A tyrosine on a helix, with a leucine and a valine close by, was the landmark of the site studied here. The target was an AraC family transcriptional regulator from Phytoactinopolyspora, possibly a single domain of it, and the binder was a nanobody.

Target sequence: MLDDAIGPDGQPVPDLELDLDVPDYVEHALRIIHKNPTEVISTAQLAQQVSIGERSLQLRFKRHLGVTPMAYVRAVRLDRIREILIDSRPGHGPTLDRISREWGFNHYGHFAAEYRNRFGERPNETLRRRPDATAT

Starting nanobody: EVQLQASGGGLVQPGGSLRLSCAASGIEIIFLTMSWYRQAPGKQREVVATIRVFGNTSYQDSVEGRFTISRDMAKNTVYLQMNSLKPEDTAVYFCNAERIFNPNNNYWGQGTQVTVSS

Co-folded model of the target and the binder:
Amino acid sequence: MLDDAIGPDGQPVPDLELDLDVPDYVEHALRIIHKNPTEVISTAQLAQQVSIGERSLQLRFKRHLGVTPMAYVRAVRLDRIREILIDSRPGHGPTLDRISREWGFNHYGHFAAEYRNRFGERPNETLRRRPDATAT
Amino acid sequence: EVQLQASGGGLVQPGGSLRLSCAASGIEIIFLTMSWYRQAPGKQREVVATIRVFGNTSYQDSVEGRFTISRDMAKNTVYLQMNSLKPEDTAVYFCNAERIFNPNNNYWGQGTQVTVSS
């Protein structure tokens, strides 16, 4: 019927020239981050794991996700902490200071600010929230 | 093949709550921007809530503060928690997914009816 896309030299245009068809570096990085977010400690390390340069990974994350790789890593860590806090009861489980350090946050004040920025409440507010026992 | 299965609709009284679920298969939701849309009789389909790959959310003004979009990566599922429901929330609700690296791959679930009436 119609000819395949043919370049000016008479050869088929390879699909590899279409970035939309082959850009799996960021998806590979996302799989690594979501599998073990505490093991990803730098953009350089992550770039090595997906076999591209650090600057290239930064640019691709900014282009496609609007954030840096380490900002994404920290966001995944915050999500995991929130899941733990939602399942916790007061007086049971780790302290907020301990859990923040276990997930790679070195300064509690910075952790609490990032947590509030992402979830709209402080970590201790999440911990004190009870499921509505009368919800229908 | 990518499939989205929406569920959780029903009939509730004003002020009530429902939780909609959208289970994805064929792709992990970590790669998807997911949205809930709704369509009332005689109206166009409109976006209600979106959660992006980074996890940032946005809401239609009329539902902000009452509806919450969230996801569970282990269950590969996106939720819409709808609180303080009003009759104007009555509609068929649809989930939608868009892959961030190929936005022409846009996927729709079947609709689930939400009816809010006395």
């Amino acid at each position: 019927m119609l000819d395949d896309a043919i370049g000016p030299d008479g050869q088929p245009v390879p699909d590899l020239e279409l970035d939309l068809d082959v850009p799996d570096y960021v998806e590979h990085a996302l799989r690594i981050i979501h599998k073990n977010p505490t093991e990803v400690i730098s953009t350089a390390q992550l770039a090595q794991q997906v076999s591209i340069g650090e600057r290239s990974l930064q640019l691709r994350f900014k282009r496609h996700l609007g954030v840096t790789p380490m900002a994404y890593v920290r966001a995944v860590r915050l999500d995991r902490i929130r899941e733990i806090l939602i399942d916790s009861r007061p007086g049971h489980g780790p302290t907020l200071d301990r859990i923040s350090r276990e997930w790679g946050f070195n300064h509690y004040g910075h952790f609490a600010a990032e947590y509030r920025n992402r979830f709209g409440e402080r970590p201790n507010e999440t911990l004190r929230r009870r499921p509505d026992a009368t919800a229908t | 093949e990518v499939q989205l299965q929406a569920s959780g609709g029903g009939l509730v009284q004003p002020g009530g709550s429902l939780r909609l679920s959208c289970a994805a298969s064929g792709i992990e939701i970590i790669f998807l921007t997911m949205s809930w849309y709704r369509q009332a009789p005689g109206k166009q389909r409109e976006v209600v809530a979106t959660i992006r790959v980074f996890g940032n959310t946005s809401y239609q003004d009329s539902v902000e503060g009452r509806f919450t979009i969230s996801r569970d990566m282990a269950k590969n599922t996106v939720y819409l928690q709808m609180n303080s429901l009003k009759p104007e929330d009555t509609a068929v609700y649809f989930c939608n997914a868009e892959r961030i690296f190929n936005p022409n791959n846009n996927y729709w679930g079947q609709g689930t009816q939400v009816t809010v009436s006395s």

All structures were computed, and each effect reflects how a structure prediction model scored the interface, with nothing measured. Numbering runs sequentially along each chain rather than by an antibody scheme.

At the outset, the binder's CDR2 covered that tyrosine, Y72: V53 met target L65 and Y72, while F54 met V67, Y72 and A75 and hydrogen-bonded through its backbone to R118. In CDR1, I30 and F31 lay along the target helix bearing E27, L30, R31 and H34, and E28 formed a salt bridge with R31. In CDR3, R99 paired with target E27, and F101 touched V26, E27 and H64. Each step applied one or more replacements to the incumbent, the best design so far.

## Step 1: I30Q, F31L and G55P

With I30Q, F31L and G55P, predicted binding was greatly reduced. Binder I30 had rested on target R31 and H34, F31 on E27, L30 and R31, and G55 had only grazed R118. The variant could not be placed reliably. Less nonpolar surface in CDR1 or a stiffer CDR2 may have been responsible.

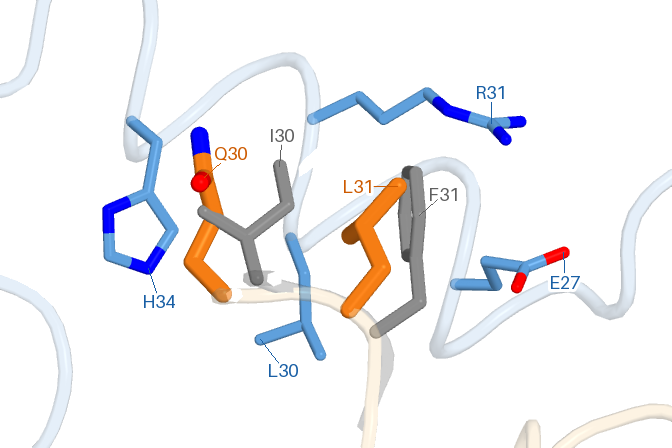
F31L and I30Q beside target E27, L30, R31 and H34, with old side chains gray, new ones orange and target residues blue. Here and below, any dashes link polar atoms that lie close in one sampled model; the text counts only contacts that most of the models share.

## Step 2: P103R

P103R, in CDR3, was predicted to boost binding. Neither proline nor arginine made lasting contact with the target, so the contacts did not explain the gain, though removing proline may have relaxed the loop. This variant became the incumbent.

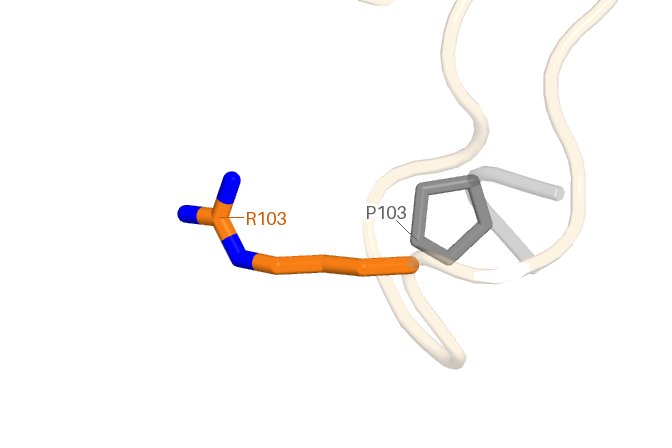
P103R, with no target residue near enough to be drawn.

## Step 3: V53Y

The V53Y variant was predicted to bind far worse. Valine had fitted against target L65 and Y72. Tyrosine kept L65 and hydrogen-bonded to its backbone, but lost Y72, and the binder settled differently. The ring was probably too large for this spot.

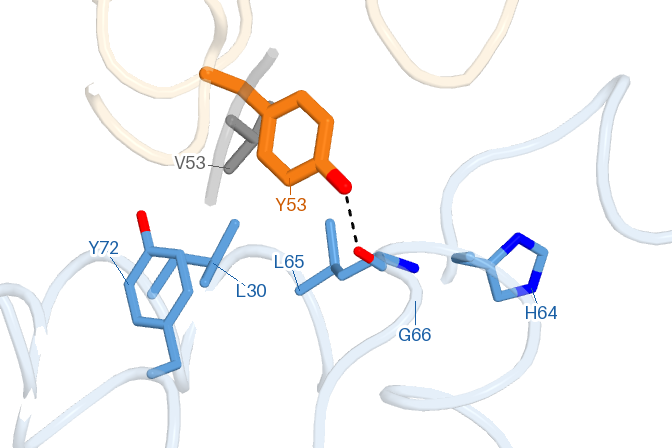
V53Y near target H64, L65 and Y72.

## Step 4: I30W, F31W and N102I

Together, I30W, F31W and N102I were far inferior by the score. In the incumbent, I30 touched target H34, F31 covered E27, L30 and R31, and CDR3's N102 brushed L18 and D19. No dependable arrangement emerged for the variant. Adjacent tryptophans may have crowded the helix, although no replacement was tested alone.

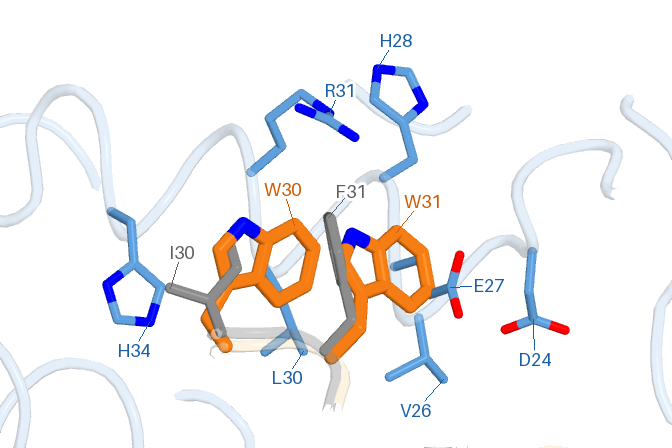
I30W and F31W, overlaid on the earlier design's pose, beside target E27, L30, R31 and H34.

## Step 5: F31Y, F54L and N102I

Predicted binding fell sharply with F31Y, F54L and N102I. These altered the binder ring on target E27, L30 and R31, the ring on V67, Y72 and A75, and a marginal CDR3 contact. The modelled complex was too uncertain to show which change mattered.

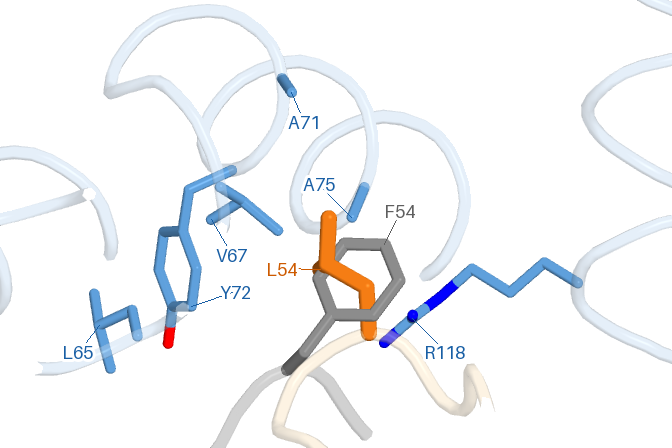
F54L among target L65, V67, Y72, A75 and R118.

## Step 6: F54Q

F54Q alone was predicted to diminish binding greatly. Glutamine retained target Y72 and the backbone hydrogen bond to R118, and added a bond to the backbone of L65, but gave up V67 and A75. The inference was that a polar amide could not substitute for nonpolar cover on this patch.

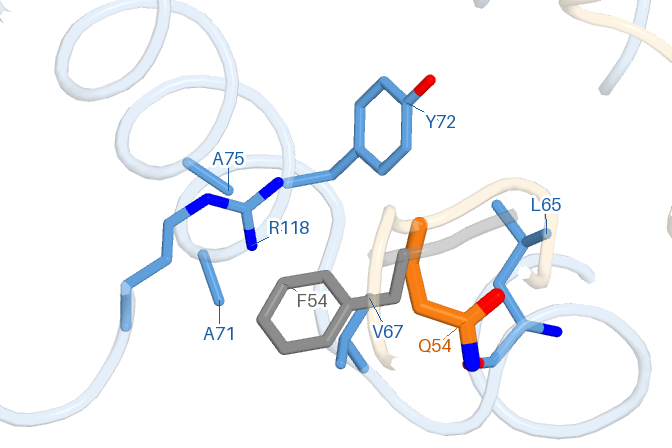
F54Q near target L65, V67, Y72, A75 and R118.

## Step 7: I30Y, V53L and F54W

A variant carrying I30Y, V53L and F54W was predicted to bind much worse. Binder Y30 extended its reach from target H34 to L30 and R31. In CDR2, however, L53 kept L65 but lost Y72, while W54 added A71 and forfeited the backbone bond to R118. Those losses were plausible causes, though neither was isolated.

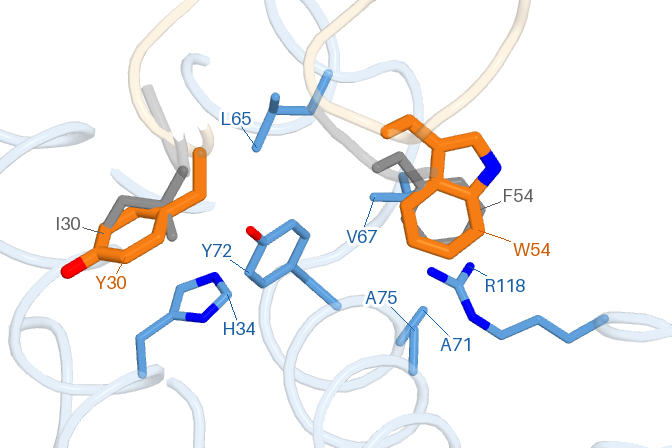
F54W and I30Y with target H34, V67, A71, Y72, A75 and R118.

## Step 8: F31Y, F54K and N105Y

F31Y, F54K and N105Y greatly reduced predicted binding. Binder Y31 kept target E27 and hydrogen-bonded to R31 but left L30, and Y105, in CDR3, found a new contact with L20. K54 behaved like the earlier glutamine, bonding to the L65 backbone while abandoning V67 and A75. As the binder moved, I30 and F101 gained contacts, but V53 came off Y72. Poorer cover of the nonpolar patch again seemed a likely cost.

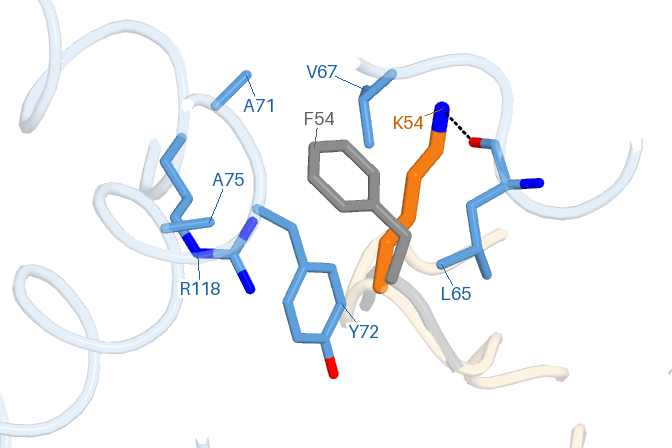
F54K near target L65, V67, Y72, A75 and R118.

## Step 9: F31D, F54I and G55E

By the score, the combination of F31D, F54I and G55E was far inferior, and its position on the target was unresolved. Both rings were gone, from the helix and from the Y72 patch, along with the glycine skirting target R118. Aspartate may have been unwelcome near target E27 and L30, but its share was unknown.

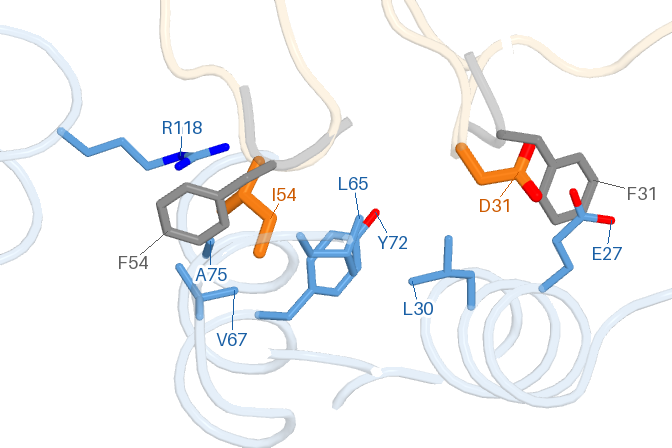
F54I and F31D, superimposed on the earlier design's pose, with target E27, L30, V67, Y72 and R118.

## Step 10: F101Y

F101Y left predicted binding essentially unchanged. Tyrosine preserved the phenylalanine's contacts with target D24, E27 and H64 and added V26. This fairly polar surface apparently accommodated a hydroxyl without rewarding it, and the incumbent stayed.

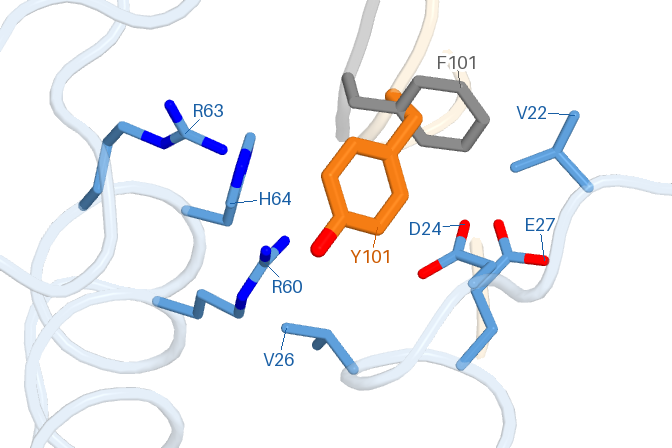
F101Y beside target D24, V26, E27 and H64.

## Step 11: F31L, F54M and F101Y

With F31L, F54M and F101Y, the nanobody was predicted to bind worse. It changed position, and L31 lost target R31, M54 lost A75 and Y101 lost E27. Meanwhile I30 reached R31, and framework R71 moved away from the similarly charged target R118. Methionine kept V67, Y72 and the backbone bond to R118, which perhaps limited the decline.

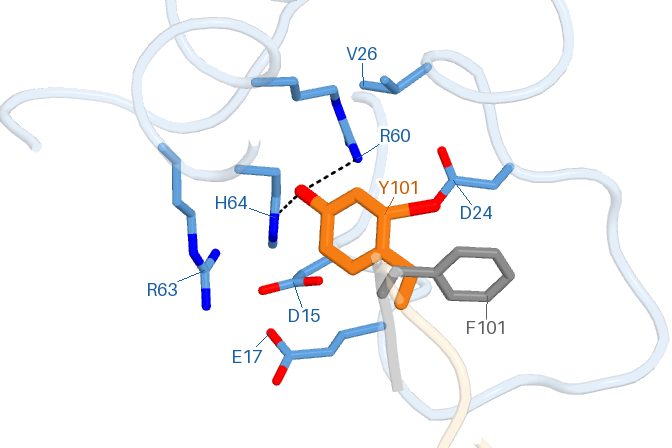
F101Y near target D24, V26, R60 and H64.

## Step 12: F54G and R99Y

F54G with R99Y was predicted to diminish binding severely, and no trustworthy complex was obtained. Glycine left no side chain to cover target V67, Y72 and A75, while tyrosine could not reproduce the arginine's salt bridges to D21 and E27. Either loss might have sufficed.

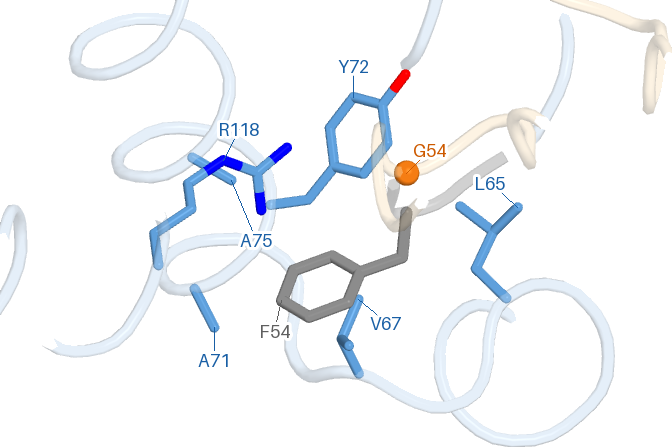
F54G facing target V67, Y72, A75 and R118.

## Step 13: F31Y

For F31Y by itself, predicted binding was about the same. The binder adjusted its position, and the ring stayed on target E27 and L30 while exchanging packing against R31 for a hydrogen bond. The incumbent was retained. This tolerance suggested that the declines in steps 5 and 8 involved the accompanying replacements.

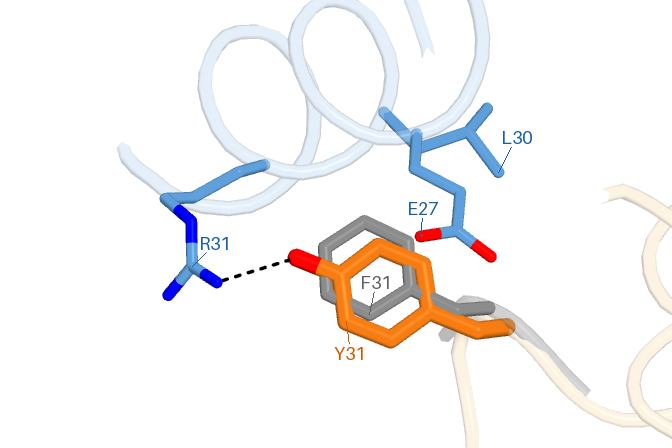
F31Y against target E27, L30 and R31.

## Step 14: I30Y and F101K

Predicted binding was improved by I30Y and F101K, and the pair was carried forward. Binder Y30 spanned target L30, R31 and H34, where isoleucine had reached only H34. K101 kept D24 but released E27 and H64, and binder E28 lost its salt bridge to R31. Broader cover of the helix, or a positive charge near acidic D24, could have helped, but the effects were not separated. Y30 had made the same contacts in step 7, further implicating CDR2 in that decline.

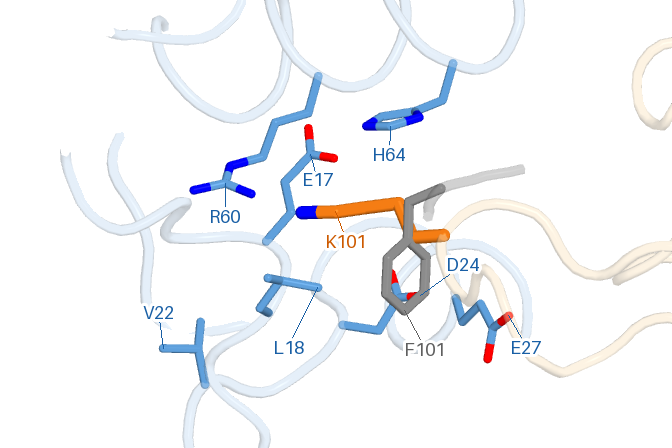
F101K near target D24, E27, R60 and H64.

## Step 15: Y30L, F31V and R99N

Against the new incumbent, Y30L, F31V and R99N were predicted to bind far worse. The binder's leucine held only target L30, its valine only E27, and N99 had no persistent partner in place of the E27 salt bridge. The nanobody also sat differently. Shortening all three side chains appeared to loosen its hold on the helix.

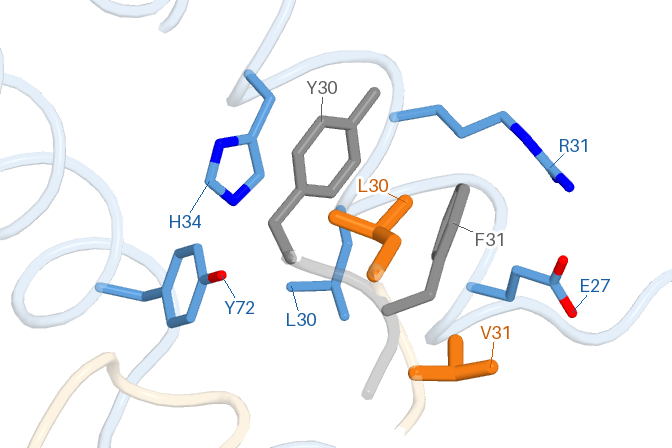
Y30L and F31V along target E27, L30, R31 and H34.

## Step 16: V53I, F54P and N102R

The variant with V53I, F54P and N102R was superior by the score and became the incumbent. Unlike tyrosine and leucine, I53 retained both target L65 and Y72, perhaps because it shares valine's branching near the backbone. P54 exchanged A75 for L65 while keeping V67, Y72 and the backbone bond to R118. Position 102 lacked a stable contact before and after, and K101 left D24. Proline's compact, rigid ring may have suited the patch, but credit belonged to the three replacements jointly.

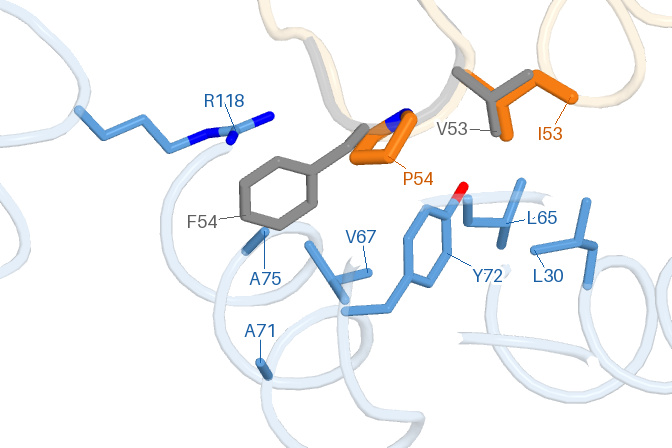
F54P and V53I among target L65, V67, Y72 and R118.

## The resulting design

The best design came from step 16 and carried I30Y, V53I, F54P, F101K, N102R and P103R. It was predicted to bind far better than the start, with a confidently modelled interface. There, binder I100 met target V26 and H64, and K101 touched H64 near the like charge of R60.

Final nanobody: EVQLQASGGGLVQPGGSLRLSCAASGIEIYFLTMSWYRQAPGKQREVVATIRIPGNTSYQDSVEGRFTISRDMAKNTVYLQMNSLKPEDTAVYFCNAERIKRRNNNYWGQGTQVTVSS

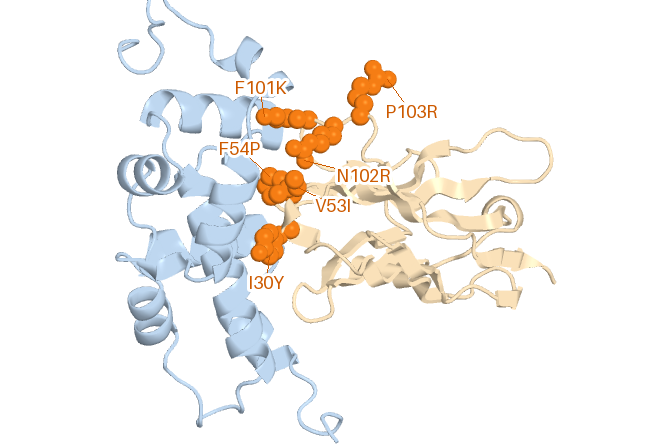
The whole final complex, with the target pale blue, the binder pale orange and side chains differing from the start as orange spheres.

## What the target favored

On the target's L65, V67 and Y72 patch, the predictions favored nonpolar side chains of the right shape: valine or isoleucine at binder position 53, and phenylalanine or proline at 54, with the backbone bond to R118 intact. Tyrosine at 53 and glutamine at 54 were each strongly disfavored despite their added hydrogen bonds.

Along the target helix from E27 to H34, they favored tyrosine at binder position 30, phenylalanine or tyrosine at 31, and arginine at 99 to pair with E27. Position 101 was more permissive, accepting an aromatic ring or lysine. Arginine at 103 helped without a steady contact, whereas the contribution of arginine at 102 remained unknown.

The patterns to avoid, by these predictions, were bulk at 53, polar side chains at 54 and, on the weaker evidence of combined replacements, paired tryptophans or a smaller residue at 31 in CDR1, and loss of the positive charge at 99.